Student: The target is an anti-sigma factor antagonist from Actinoplanes.

Target sequence: MTVIVTPPADLDTEVAELIRPALMEAAAEGLDVVVDLREVHIIDSAGLGLLVRAHQEAKQHGGRFALAAPSRFVLTVLHTMKLDGMFALYPDREAALFSVNCSG

Starting nanobody: QVQLQESGGGLVQAGGSLRLSCAASGSISDIDFMGWYRQAPGKQREFVAISYRTYPQYAGSVKGRFTISRDNAKNTVYLQMNSLEPEDTAVYYCNVDVDDRQYWGQGTQVTVSA

Modelled complex:
């Protein structure tokens, strides 16, 4: 019921294109999605745009959307862009999974 | 370097309340996440609640009964636990995330009797 997407490197255009099919398909199916940012140090506008789009898609289809293990740099980018209140943020994938999987 | 001091655990009857506190000292600027995990006997440790700045998140099993809050001036996180059930019995661990490093408290026992 929950799909974990783990970008393998910094979330730039190339990595965003790599993960986009799995990410957007899960969001469009209304699945709960966790993006595990453990390997991501920095994110650029392409990566951020993908996360925003995937979040909106999941919301439209009733799925929850979480970011796990964001680096200090990613957190700073989100805060600067006024997006830190948009995403459900967790320090690791374990915390995110307990939030999305445990509905009762 | 961050050190954590937990308090507030104890024994309480079902339906009761407890408030846990955890004060962080040391490198106190930019504490990203502050929160709580718990571990019951014979079970894996599980997430309870986390706060990033003013944004809380809760495990589904405690949502509506537990409230996390932070006093950033004191680098202290609180967990207000209401409507406690025997299933909430566990050792509760404070966790903070500072500069991409996690720190853990020693744990405080919460016991909820029927």
């Amino acid at each position: 019921m929950t799909v974990i997407v783990t970008p393998p490197a910094d979330l730039d255009t190339e990595v965003a294109e790599l993960i986009r099919p799995a990410l957007m398909e899960a969001a469009a199916e209304g699945l709960d999605v966790v993006v595990d940012l453990r390997e991501v140090h920095i994110i650029d506008s392409a990566g951020l745009g993908l996360l925003v789009r995937a979040h909106q898609e999941a919301k439209q289809h009733g799925g929850r959307f979480a970011l796990a293990a964001p680096s200090r740099f990613v957190l700073t980018v989100l805060h600067t862009m006024k997006l830190d209140g948009m995403f459900a943020l967790y320090p690791d994938r374990e915390a995110a999974l307990f939030s999305v999987n445990c509905s009762g | 370097q961050v050190q954590l001091q937990e308090s507030g655990g104890g024994l309480v009857q079902a339906g009761g309340s407890l408030r846990l506190s955890c004060a962080a000292s040391g490198s106190i600027s930019d504490i990203d996440f502050m929160g709580w995990y718990r571990q019951a006997p014979g079970k894996q440790r599980e997430f309870v609640a986390i706060s990033y700045r003013t944004y809380p998140q809760y495990a589904g099993s405690v949502k509506g009964r537990f409230t996390i809050s932070r006093d950033n001036a004191k680098n202290t996180v609180y967990l207000q636990m209401n409507s406690l059930e025997p299933e909430d019995t566990a050792v509760y661990y404070c966790n903070v995330d500072v500069d991409d490093r996690q720190y853990w408290g020693q744990g405080t026992q919460v016991t909820v009797s029927a």

All the structures and binding effects discussed here are computed, and none is measured.

The first round is R53Y, numbering sequentially along each chain. What does the binder's R53 touch, and how does the substitution fare?

Tutor: R53, in CDR2, rests against the target's H79 and forms a salt bridge with its D84. The substitution is predicted to weaken binding. Tyrosine only grazes target L75 and D84, and nearby contacts shift, with the binder's F33 losing much of its packing. Giving up the charge pair is the likely cost.

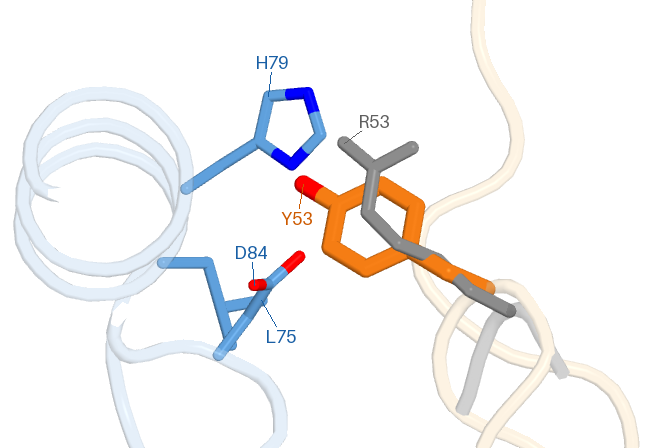
R53Y beside target L75, H79 and D84, with the old side chain in gray, the new one in orange and target residues in blue. In every panel, a dashed line is a polar contact in that particular model; the description keeps to bonds found in a majority of the models.

Student: What about Y58I, also in CDR2?

Tutor: Y58 hydrogen-bonds to the target's S99 through its backbone. Predicted binding stays about the same. Isoleucine only brushes S99, while the binder's D100 gains contact with target R72. The tyrosine ring seems to contribute little.

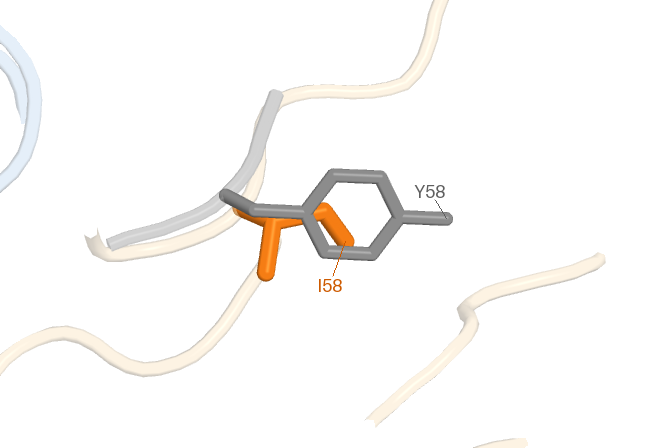
Y58I, with no target residue close enough to be drawn.

Student: And D99N, in the binder's CDR3?

Tutor: D99 lies just within reach of the target's R72. The substitution is computed to be neutral. Asparagine makes the same faint contact, so the charge apparently does little in this design.

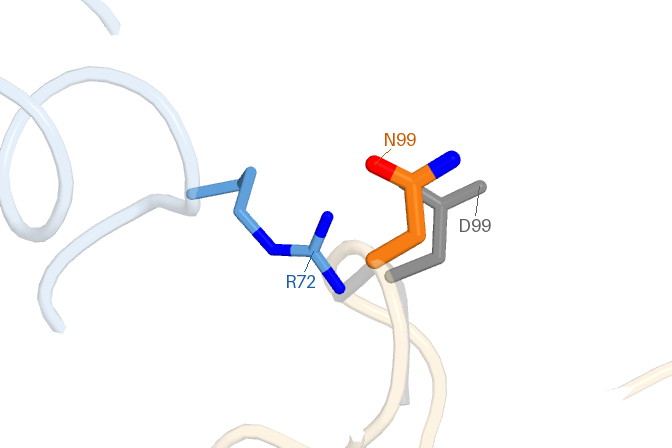
D99N near target R72.

Student: How does F33N fare?

Tutor: F33, in CDR1, nestles among the target's loop residues P70, L89, Y90 and P91. This is a large predicted loss. The variant cannot be placed reliably on the target, so there are no new contacts to read. A small polar amide is probably a poor cover for such a nonpolar patch.

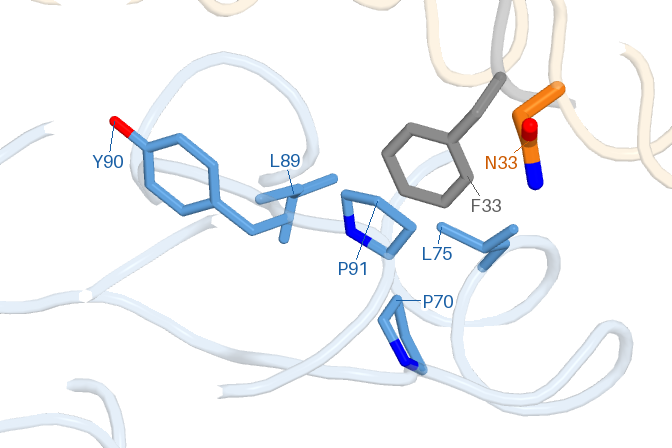
F33N with target P70, L75, L89, Y90 and P91.

Student: What happens with Y55K?

Tutor: The CDR2 residue Y55 lies against the target's D84 and G85. Lysine there is computed to be strongly unfavorable, and the binding arrangement becomes uncertain. Although it could in principle pair with D84, a flexible chain probably cannot replace a flat ring lying over the exposed backbone at a glycine.

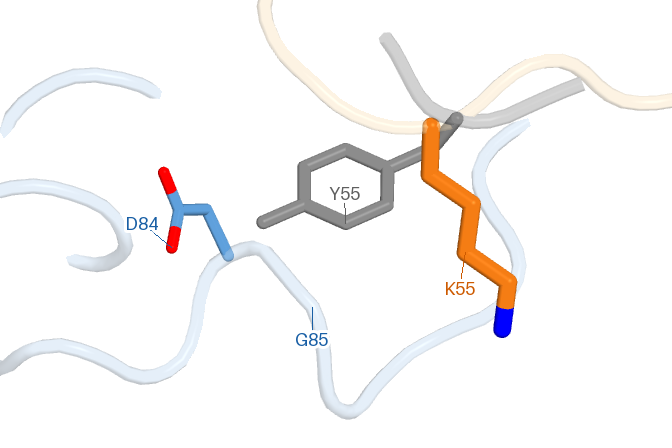
Y55K beside target D84 and G85.

Student: The next round tries F33L. What comes of that?

Tutor: It replaces the same ring that sits against target P70, L89, Y90 and P91, and it is predicted to weaken binding sharply. Again no dependable complex emerges. Taken with asparagine, this suggests that being hydrophobic is not enough, and that the patch needs the breadth of an aromatic ring.

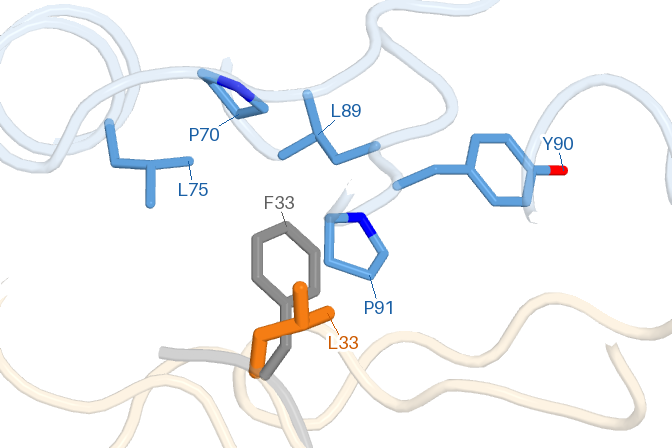
F33L, laid onto the earlier design's pose, with target P70, L75, L89, Y90 and P91.

Student: And I50L, in CDR2?

Tutor: I50 presses against the target's P91. The result is a large predicted loss, with no trustworthy placement of the binder. Leucine has the same atoms but branches farther from the backbone, so the exact shape may matter, either against P91 or in supporting neighboring binder residues.

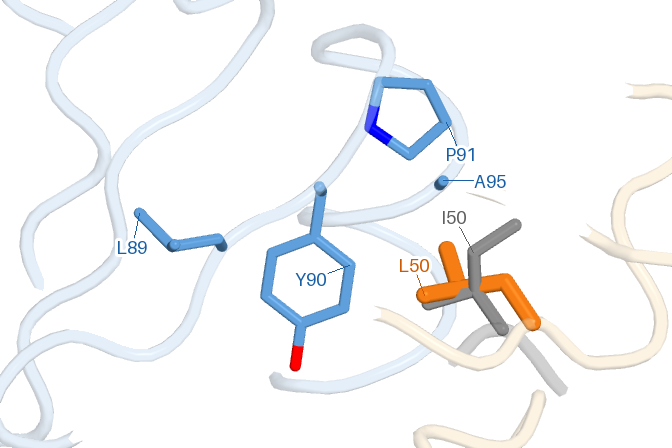
I50L with target L89, Y90, P91 and A95.

Student: What does D97I do?

Tutor: D97, in CDR3, makes only glancing contact with the target's P91. The substitution is predicted to strengthen binding, and this design becomes the running best. Isoleucine settles against P91, whose nonpolar ring probably suits it better than a carboxylate that is costly to strip of water. Elsewhere, the binder's G60 gains a backbone-to-backbone hydrogen bond with target F98, and its D99 forms a salt bridge with target R72.

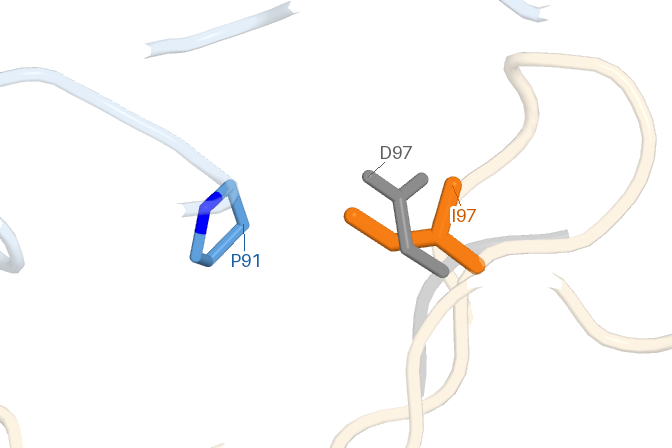
D97I beside target P91.

Student: With I97 carried forward, what about D30E?

Tutor: D30, in CDR1, hydrogen-bonds to the target's R72 through its backbone. There is no appreciable predicted gain or loss. Glutamate keeps that bond, as one would expect when the side chain takes no part in it.

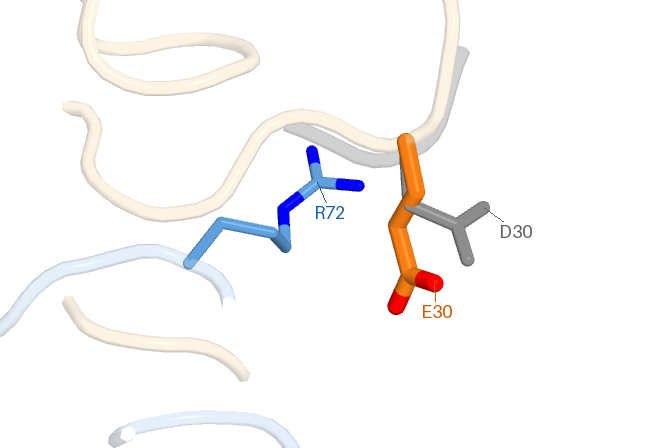
D30E near target R72.

Student: How does I50F compare with the running best?

Tutor: It puts a ring in place of the isoleucine touching target P91, and it is computed to be unfavorable. Phenylalanine still meets P91, but the binder loses the bond from G60 to target F98 and the salt bridge from D99 to target R72. The extra bulk may nudge the binder out of position. Since leucine fares worse still, shape seems to matter more than size alone.

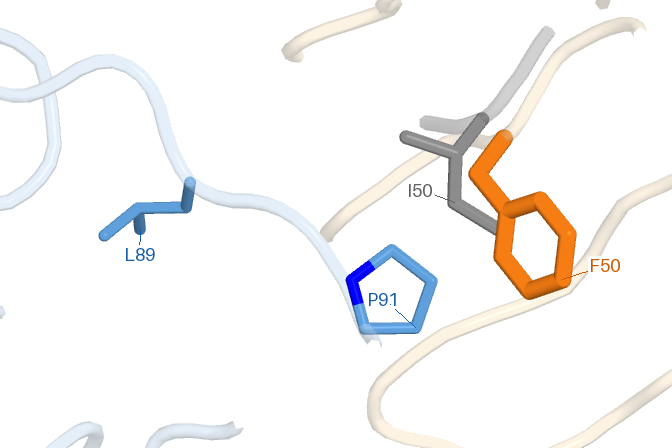
I50F with target L89 and P91.

Student: And S29N, in CDR1?

Tutor: S29 only skims the target's R72. Binding is predicted to be essentially unchanged. Asparagine makes no lasting contact with the target, which suggests a position on the rim with little at stake.

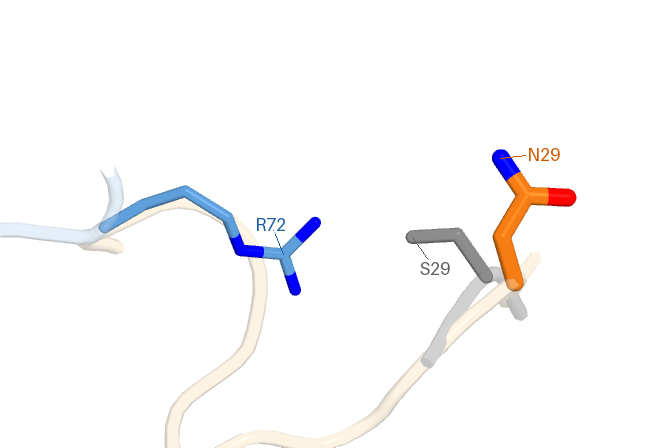
S29N near target R72.

Student: What about A59P?

Tutor: A59, in CDR2, lightly touches F98 and S99 on a target helix. Proline is predicted to weaken binding greatly. Its own contacts remain just as light, but hydrogen bonds vanish between binder G60 and target F98, and between binder Y37 and target D92. Proline restricts backbone geometry, so it probably distorts the stretch that holds G60 against the helix.

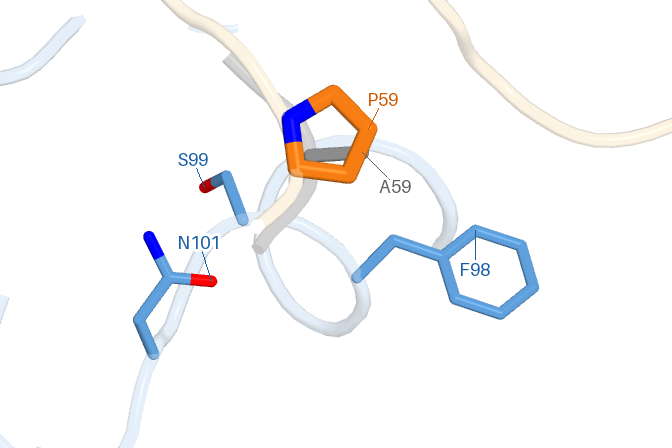
A59P with target F98, S99 and N101.

Student: What comes of D99I in the binder?

Tutor: In the running best, D99 has its salt bridge with the target's R72. Replacing it brings a predicted loss. Isoleucine hardly reaches R72 and offers it no opposite charge. Asparagine was tolerated in a design where the bridge had not formed, so the value of this charge probably depends on the rest of the interface.

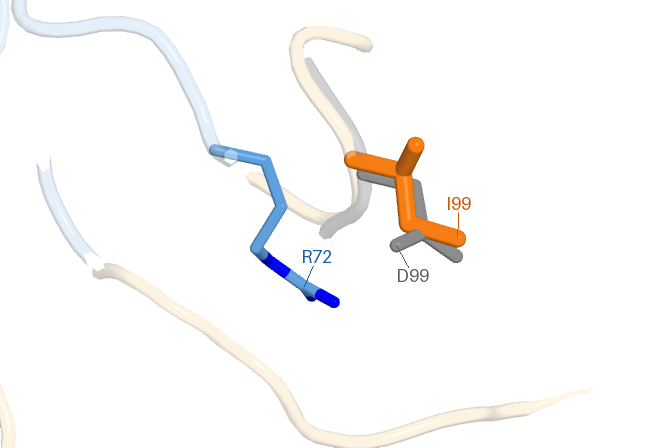
D99I near target R72.

Student: And its CDR3 neighbor, with D100I?

Tutor: D100 touches the target's S71 and hydrogen-bonds to the backbone of its R72. The substitution is computed to be unfavorable. Isoleucine keeps no stable hold on the target. The binder's D99 takes over the bond to the R72 backbone but gives up its salt bridge, and Y37 loses its bond to target D92. The exposed backbone here likely needs a hydrogen-bond acceptor, which isoleucine's side chain lacks.

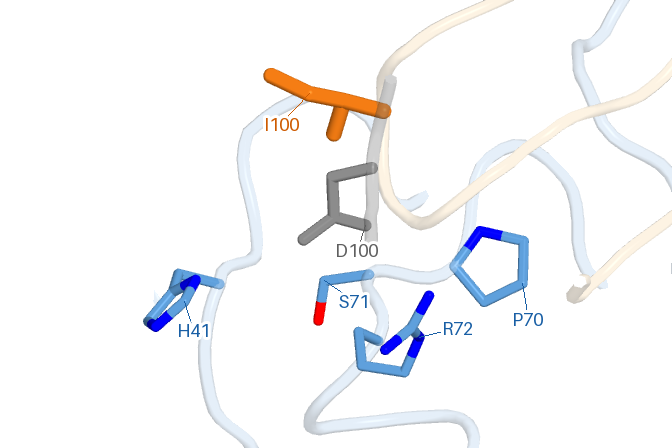
D100I with target H41, P70, S71 and R72.

Student: How does Y52N fare?

Tutor: Y52, in CDR2, spans the target's L75, D84 and L89. The predicted loss is large, and the binder no longer settles into a credible position. Asparagine is probably too short and polar to cover the leucines as the ring does.

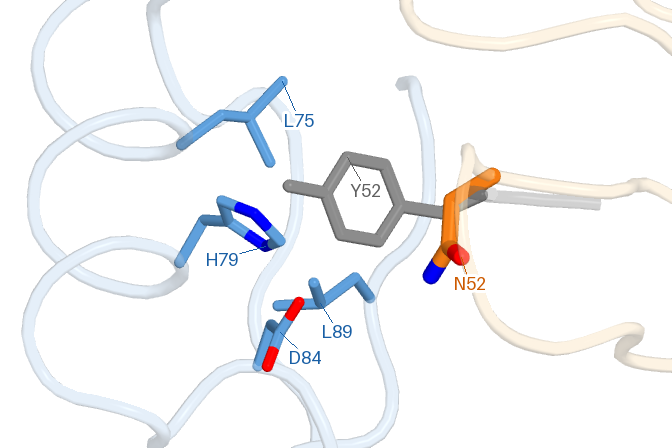
Y52N with target L75, H79, D84 and L89.

Student: What about Q102R, in the binder's CDR3?

Tutor: Q102 has no persistent contact with the target. The substitution is a predicted gain and joins I97 in the new running best. Arginine forms a salt bridge with the target's D92, probably because it has both the reach and the positive charge that glutamine lacks.

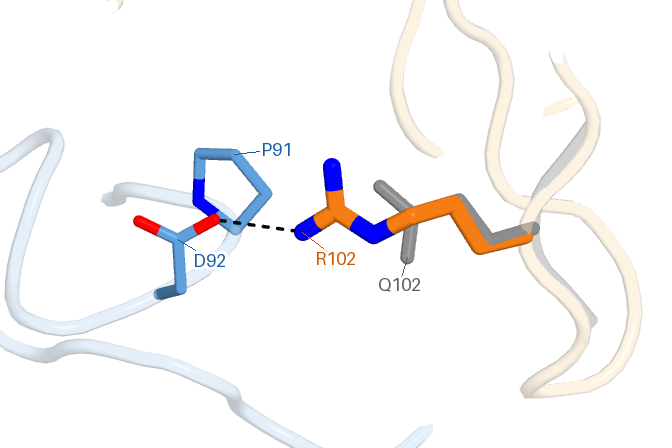
Q102R with target P91 and D92.

Student: And R102V, at that same position?

Tutor: This replaces the arginine paired with target D92, and it is computed to be strongly unfavorable. Valine, short and uncharged, falls out of contact with the target. That supports a role for the salt bridge, though contacts alone may not explain so large a drop.

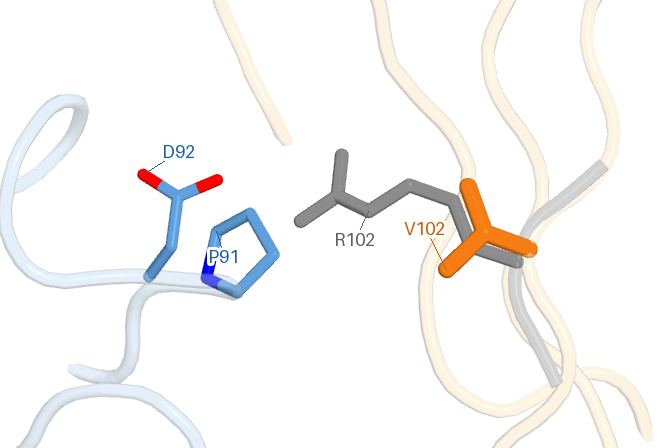
R102V with target P91 and D92.

Student: What does D30M do?

Tutor: D30 still has its backbone bond to the target's R72. Methionine leaves predicted binding about where it was, and the bond persists. With both glutamate and methionine tolerated, neither side-chain length nor charge appears important here.

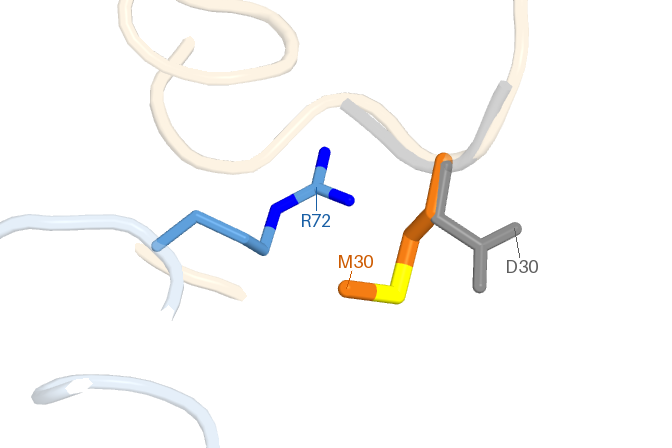
D30M near target R72.

Student: And D32N, nearby in CDR1?

Tutor: D32 lies against R72 and L75 on a target helix and forms a salt bridge with R72. The substitution is predicted to weaken binding. Asparagine keeps the L75 contact but lets go of R72, and the binder's D30 loses its backbone bond to R72 too. Since the amide is nearly the same shape, the negative charge is probably what holds the arginine in place.

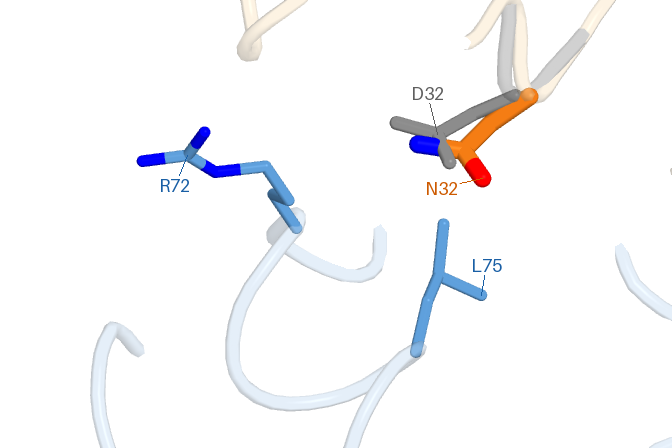
D32N with target R72 and L75.

Student: Which design comes out best overall?

Tutor: The one carrying D97I+Q102R. It is predicted to bind far more strongly than the starting nanobody, and its interface is modelled with confidence.

Final sequence: QVQLQESGGGLVQAGGSLRLSCAASGSISDIDFMGWYRQAPGKQREFVAISYRTYPQYAGSVKGRFTISRDNAKNTVYLQMNSLEPEDTAVYYCNVIVDDRRYWGQGTQVTVSA

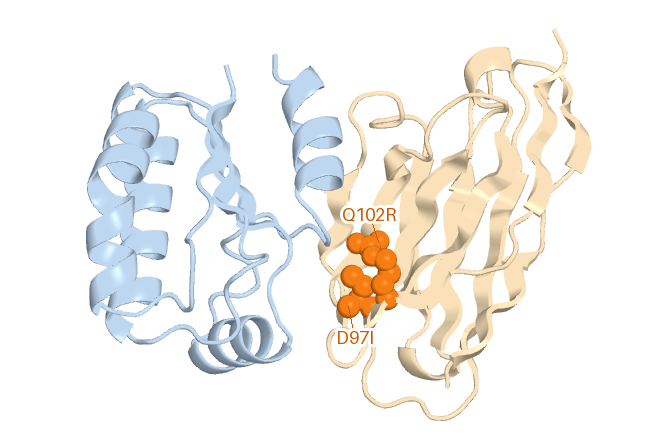
The whole final complex, with the target in pale blue, the binder in pale orange and the side chains that differ from the start as orange spheres.

Student: So what does this target want from a binder?

Tutor: The predictions favor a well-fitted nonpolar center with matched charges around it. In the center, the binder's aromatic F33 covers target P70 and L89 through P91, Y52 covers L75 and L89, and Y55 lies over D84 and G85. Isoleucines at binder positions 50 and 97 suit the target's P91.

Around that center, the target's R72 favors acidic partners: binder D32 and D99 for its side chain, and D100 for its backbone. The target's D84 and D92 favor arginines at binder positions 53 and 102. Target F98 takes a backbone bond from binder G60, which seems to benefit from alanine rather than proline at 59. The framework also takes part, with Y37 bonding to target D92 and F47 lying against Y90, A95 and F98, though neither was varied.

Binder positions 29, 30 and 58 tolerate the substitutions tried, without a predicted gain. The predictions argue against replacing the central rings with smaller or more polar side chains, reshaping I50, putting proline at 59, or removing a charge that has a partner on the target.